Engineer: The target is a DUF892 family protein from Ktedonosporobacter rubrisoli, or possibly one domain of it: MAIQNPQELFYYDLCAMYDGEQKLALLLPLLAQEAQIPEVKEAFSEHHQQTLLHIVNLERCFQIAGKQQMPLENHTFAGLRKDHDVFLEQQPSQAELMMFALNAAYKSEFLEMAAYNSLIDAATCLGMRDCLPLLQENLQQEQETAKKLAVLIHKFALLTVK

The starting design is an 80-residue minibinder: GFSARFRAARRALERAGRPNFFAFTFEDPSGDPVLLTIARSPEEIIARVLDLEGKRTRLTRPPSTSLETIARAAYERSIQ

What is the site like?

Analyst: It is mostly helical, with the target's hydrophobic L26, L30, L52, I55 and V56 among polar residues such as D19, Q22, E59 and Q63. The binder meets it mainly with strands. All structures and binding effects here are computed, not observed. Each step mutates the template, the best design so far.

Engineer: First is P33Y/R40Q. In the binder's second strand, P33 rests on target P29 and L30, and R40's backbone hydrogen-bonds to target Q63. Would binding suffer?

Analyst: Yes, badly, by prediction. No reliable complex emerges. Tyrosine may fit poorly where the compact proline sat, though either mutation could be responsible.

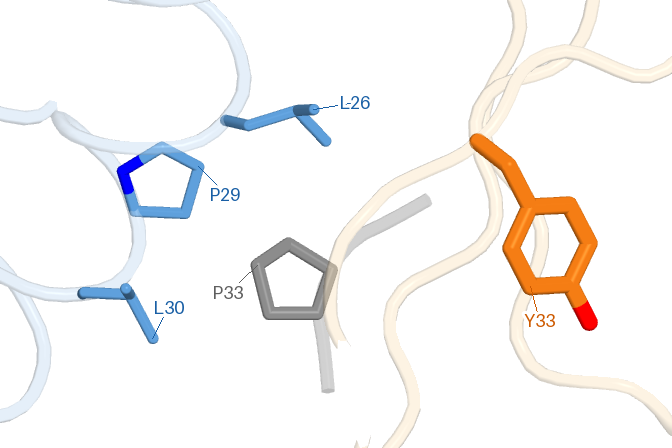
P33Y overlaid on the template's pose near target L26, P29 and L30, with the old side chain gray, the new orange and target residues blue. These views use one predicted model apiece and draw its polar contacts as dashes; the text counts only contacts that most of the models share.

Engineer: In the first strand, F21 lies against target V56, E59, R60 and Q63, while F24 grazes target L52. Is F21H/F24L stronger, weaker or unchanged?

Analyst: Stronger, as modelled, so it becomes the template. H21 keeps most of the packing and hydrogen-bonds to Q63, while L24 stays peripheral. A polar ring plausibly suits this partly polar patch, but its contribution isn't isolated.

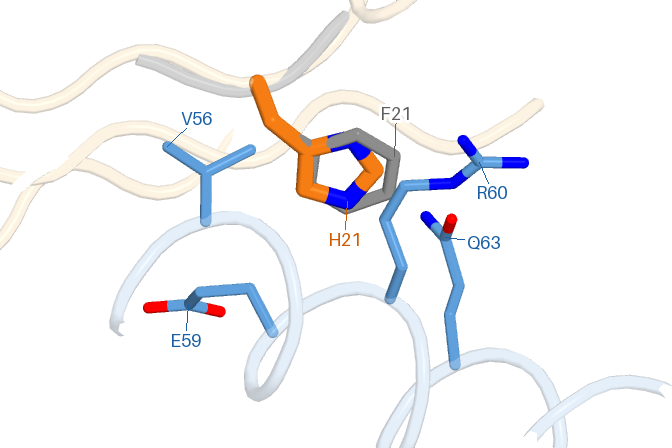
F21H with target V56, E59, R60 and Q63.

Engineer: H21Y/L24V changes that same ring and its peripheral neighbour. Will the target be bound less tightly?

Analyst: Yes, far less tightly, according to the prediction. Y21 reproduces histidine's packing and hydrogen bond, and V24 still skims target L52, so the contacts don't explain the drop.

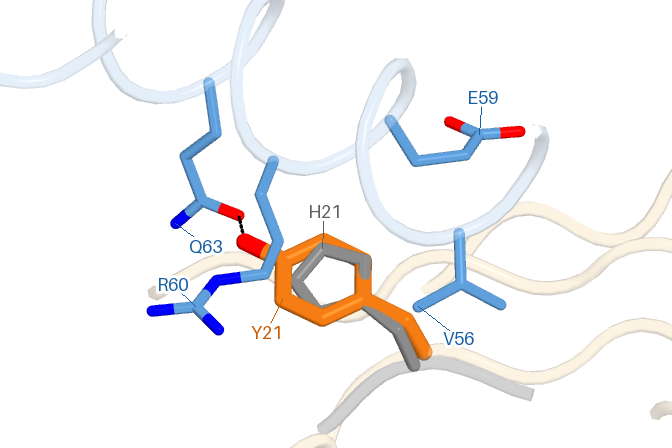
H21Y with target V56, E59, R60 and Q63.

Engineer: V34, in the second strand, brushes target L26, and L67, in the second helix, has no lasting target contact. Does V34H/L67V improve binding?

Analyst: No, predicted binding is much worse. Their contacts hardly change, though binder E27 gains a hydrogen bond to target Q33 and binder R48 loses one to Q69. The cost may lie in the binder's fold, since valine favors strands over helices.

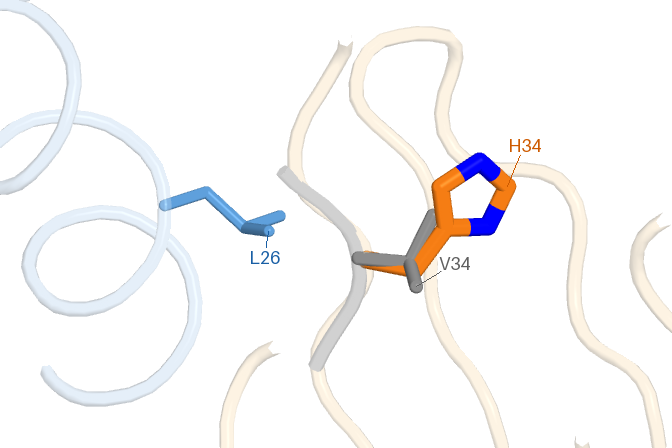
V34H beside target L26.

Engineer: L13, in the first helix, meets target V56, and A23, in the first strand, meets target L52. Is L13Y/A23K a better binder than the template?

Analyst: No, it is predicted to be far poorer, with no dependable pose. A long, charged lysine probably suits the hydrophobic spot beneath alanine badly, although tyrosine may contribute.

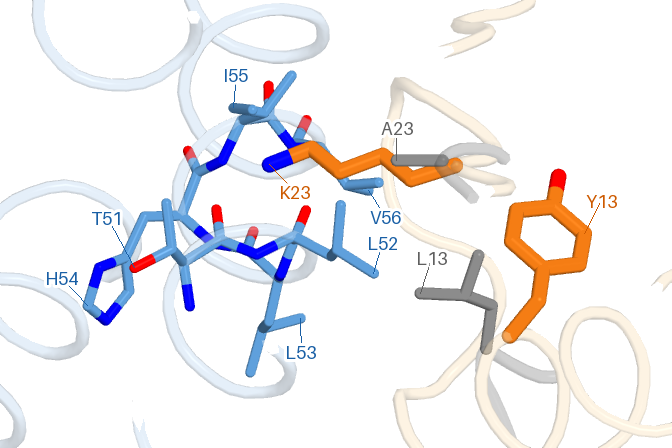
A23K and L13Y overlaid on the template's pose, along target T51 to V56.

Engineer: The binder's strand residue L35 nestles among target Q22, A25, L26 and I55. Its loop residue L52 touches target L30 and R81, with a backbone hydrogen bond to R81. Estimate the effect of L35I/L52F.

Analyst: It likely impairs binding severely. F52 preserves the loop's contacts, but I35 loses Q22 and I55. Isoleucine branches nearer the backbone and may fill this hollow less well.

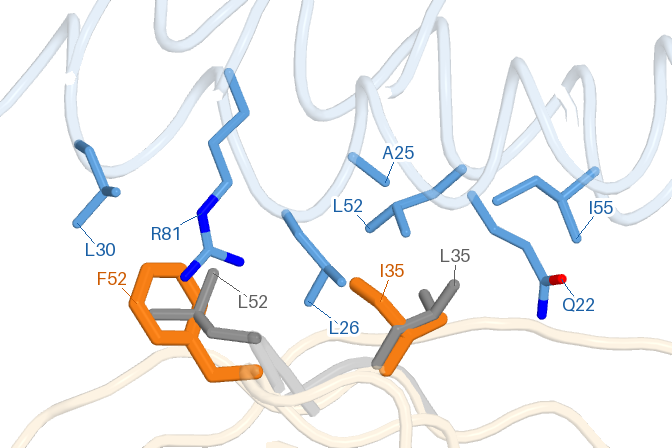
L35I and L52F with target Q22, A25, L26, L30, I55 and R81.

Engineer: A39, in the second strand, grazes target E59, and L50, in the third, leans on target Q22 and L26. Would binding suffer with A39P/L50F?

Analyst: Yes, the predicted loss is large, and the binder's placement becomes uncertain. Proline removes a backbone hydrogen-bond donor and could disrupt the strand, while phenylalanine could crowd L26.

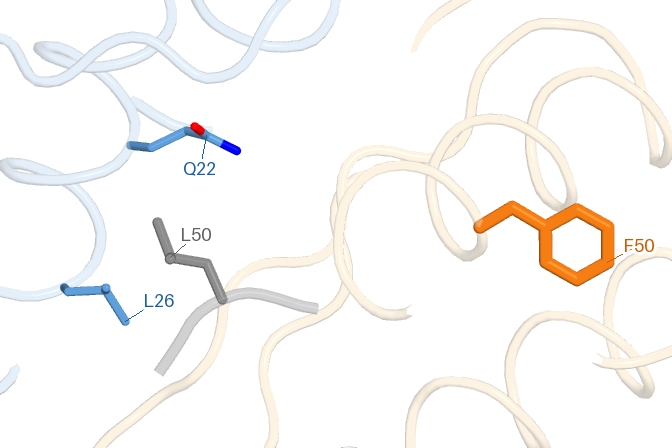
L50F overlaid on the template's pose beside target Q22 and L26.

Engineer: Next is R18T/P33W/L52Q. Loop residue R18 contacts target V56 and R60, hydrogen-bonds to N57 and forms a salt bridge with E137. P33 covers target L26, P29 and L30, and binder L52 meets L30 and R81. Stronger, weaker or unchanged?

Analyst: Weaker, in the model. T18 only skims R60, W33 trades L26 for Q33, and Q52 hydrogen-bonds to R81 but leaves L30. Losing arginine's reach and charge may matter. The complex does accommodate a large ring at 33, so bulk alone is a doubtful explanation for the first step.

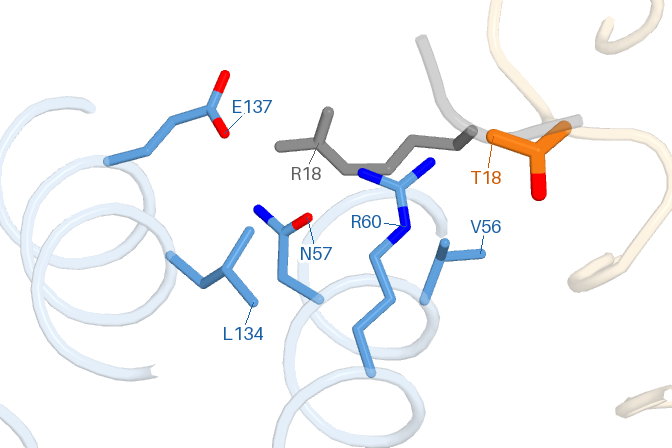
R18T with target V56, N57, R60 and E137.

Engineer: A16, in the first helix, makes no stable target contact. R56, in the fourth strand, forms a salt bridge with target D19, near the like-charged K23. Will A16K/R56T bind less tightly?

Analyst: Yes, less tightly, by prediction. K16 reaches target L53 and pairs with E137, but T56 disengages and binder R48 loses Q69. The new salt bridge apparently fails to compensate, perhaps because binder R18 already pairs with E137.

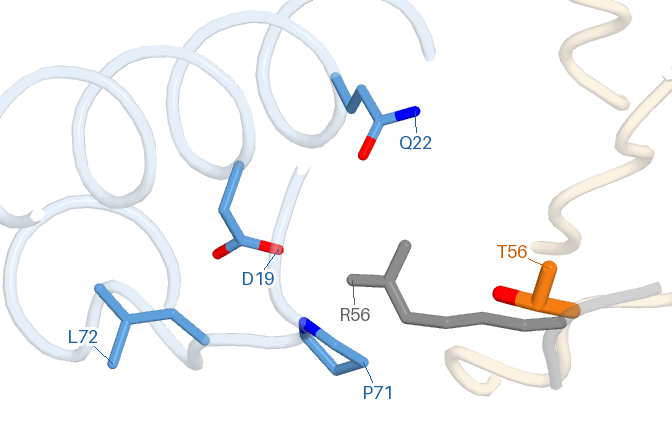
R56T near target D19 and Q22.

Engineer: R18Q/A39Y replaces the arginine that bonds to target N57 and E137, and the alanine skimming E59. Does it improve binding?

Analyst: No, computed binding is worse. Y39 packs against target Q63 and hydrogen-bonds to it. Q18 keeps V56 and R60 but loses N57 and E137, again suggesting that arginine's charged tip is useful despite the positive R60 nearby.

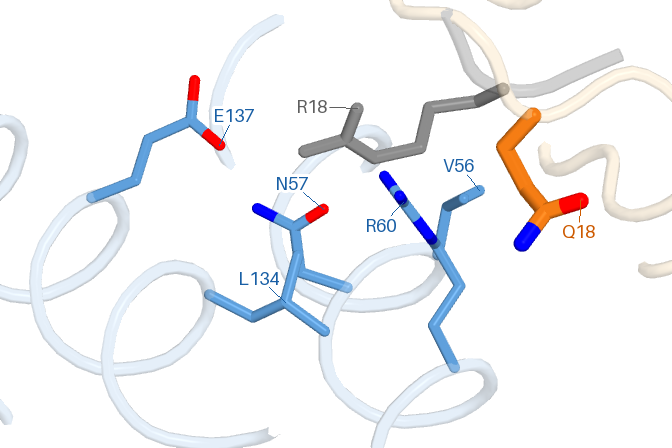
R18Q with target V56, N57, R60 and E137.

Engineer: T25, in the first strand, sits against target H48 and hydrogen-bonds to it. L13 touches target V56, and R56 pairs with D19. Does L13M/T25Y/R56Y beat the template?

Analyst: No, it is modelled as far poorer, without a trustworthy pose. Tyrosine may be too large at 25 and cannot supply the charge at 56. Methionine's effect can't be separated from theirs.

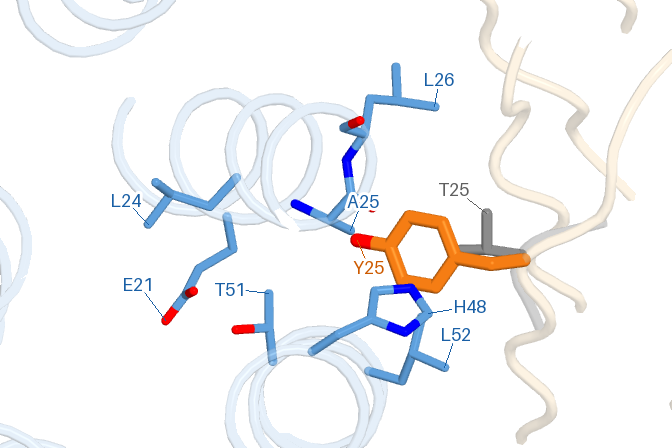
T25Y overlaid on the template's pose near target A25, H48 and L52.

Engineer: T25F/R40M changes the partner of target H48 and the residue whose backbone bonds to Q63 in the starting design. Your estimate?

Analyst: It likely impairs binding greatly, and no convincing complex forms. Methionine can still offer a backbone bond, so I suspect phenylalanine, which adds bulk and removes threonine's hydroxyl.

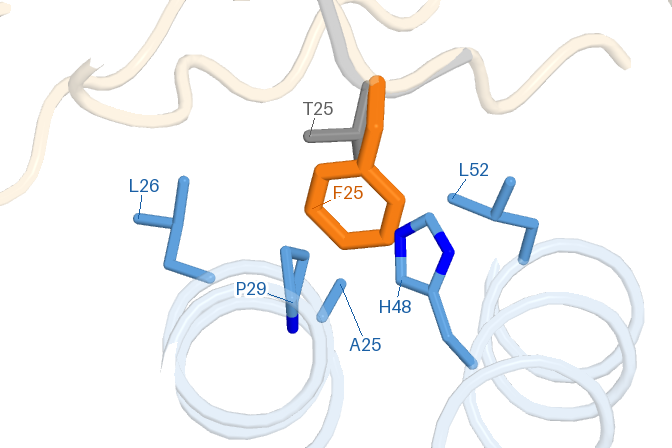
T25F overlaid on the template's pose near target A25, P29, H48 and L52.

Engineer: T37, in the second strand, lightly touches target Y18, I55 and E59, while binder R18 bonds to N57 and E137. Would R18V/T37F hurt binding?

Analyst: Yes, heavily, in the prediction, which finds no settled pose. Valine cannot make arginine's polar bonds, and phenylalanine may not fit between the strand and the target.

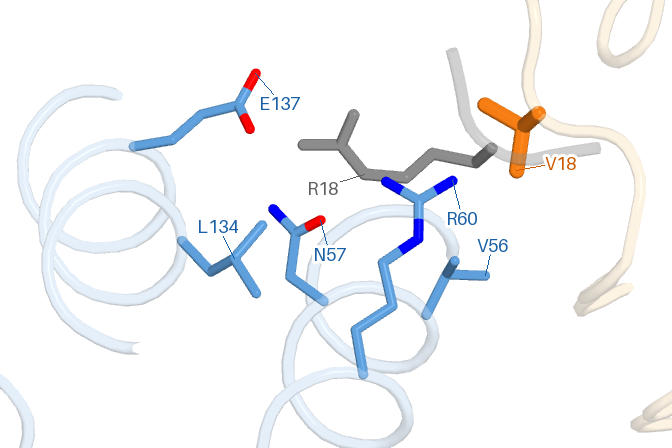
R18V with target V56, N57, R60 and E137.

Engineer: L13 touches target V56, and S41, in the second strand, brushes Q63. Is L13F/S41D stronger, weaker or unchanged?

Analyst: Stronger, by prediction, and it is the new template. F13 spreads over target L52, L53 and V56, while D41 makes no lasting contact. Binder H21 now hydrogen-bonds to E59, and R56 to Q22. Broader hydrophobic coverage is a plausible reason.

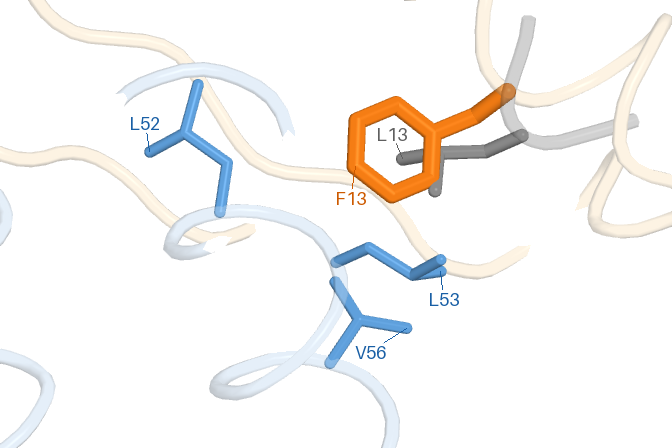
L13F with target L52, L53 and V56.

Engineer: F13H/R58Q replaces that phenylalanine and a fourth-strand arginine grazing target Q68. Will binding be less tight?

Analyst: Yes, it is expected to be less tight. H13 retains target L53 and V56 but loses L52, and Q58 disengages. A polar ring probably suits this hydrophobic patch less well.

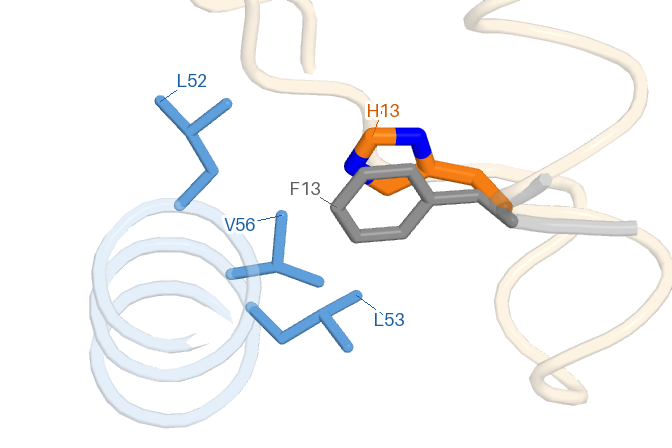
F13H with target L52, L53 and V56.

Engineer: A23 rests on target L52, and T25 hydrogen-bonds to H48. Does A23V/T25N improve binding?

Analyst: No, predicted binding is much worse, with no credible pose. Even modest additions may crowd this strand, and asparagine favors strands less than threonine does.

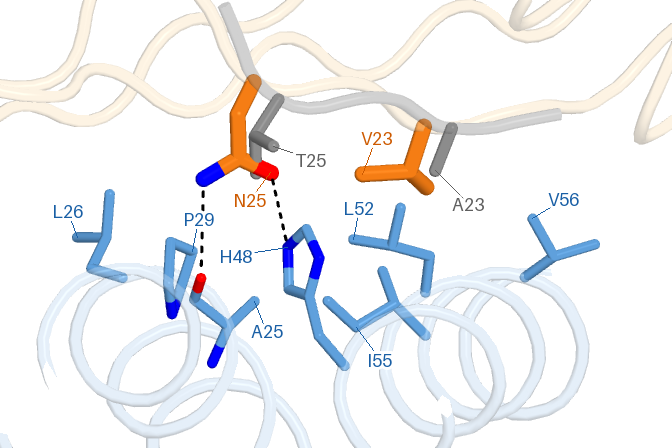
T25N and A23V overlaid on the template's pose near target A25, H48, L52 and I55.

Engineer: F13 covers target L52, L53 and V56, and R56 bonds to D19 and Q22. Is F13L/R56S better than the template?

Analyst: No, it is computed to be far poorer. L13 keeps only V56, and S56 loses its partners. Earlier templates tolerate leucine, so the missing arginine probably adds to the cost of reduced coverage.

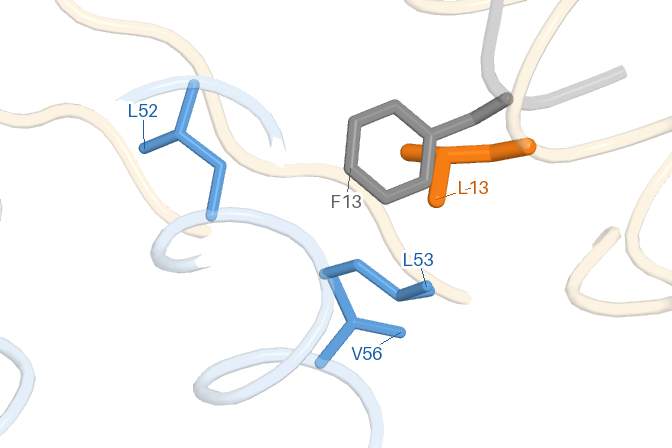
F13L with target L52, L53 and V56.

Engineer: F13 covers that same patch, H21 touches target V56 and hydrogen-bonds to E59, and first-strand F22 skims V56. What do you estimate for F13M/H21F/F22L?

Analyst: It likely improves binding, and becomes the template. M13 holds target L53 and V56, F21 spans V56, E59, R60 and Q63, and L22 stays marginal. Binder R40 regains its backbone bond to Q63. Wider packing at 21 may help, but both directions of this swap appear in improved designs, so the accompanying mutations may matter more.

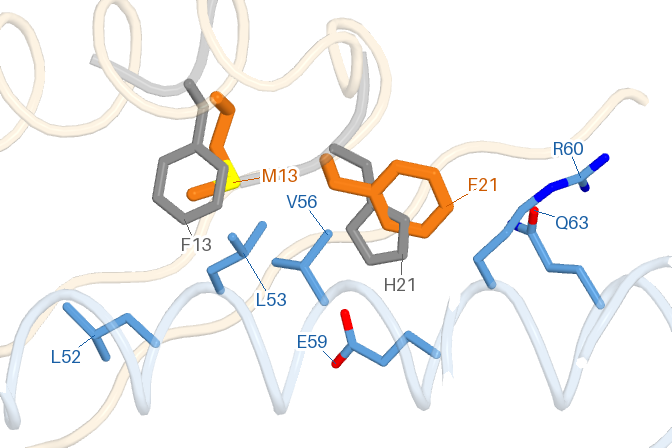
H21F and F13M with target L52, L53, V56, E59, R60 and Q63.

Engineer: Which design is best overall?

Analyst: That last one, carrying L13M/F22L/F24L/S41D relative to the start. It is predicted to bind far better, with a confidently modelled interface: GFSARFRAARRAMERAGRPNFLALTFEDPSGDPVLLTIARDPEEIIARVLDLEGKRTRLTRPPSTSLETIARAAYERSIQ

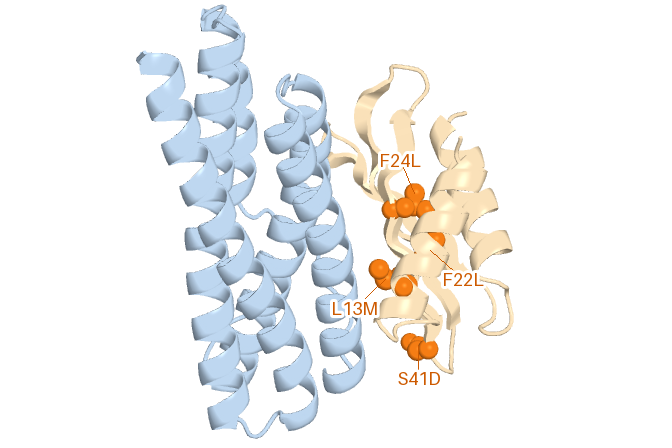
The final complex, with the target pale blue, the binder pale orange and side chains differing from the start as orange spheres.

Engineer: So what does this target want from a binder?

Analyst: The predictions favor hydrophobic coverage flanked by polar anchors. On the binder, that means methionine or phenylalanine at 13 over target L53 and V56, and phenylalanine or histidine at 21. They favor keeping P33 and the leucines at 35, 50 and 52 around target L26 and L30, with small A23 against target L52 and T25 bonding to H48. Arginines at 18 and 56 reach target E137 and D19, and binder R48 hydrogen-bonds to Q68 and Q69.

They disfavor removing the arginines at 18 and 56, enlarging 23, 25 or 37, and putting proline at 39. Since the mutations always come in groups, each preference remains an inference.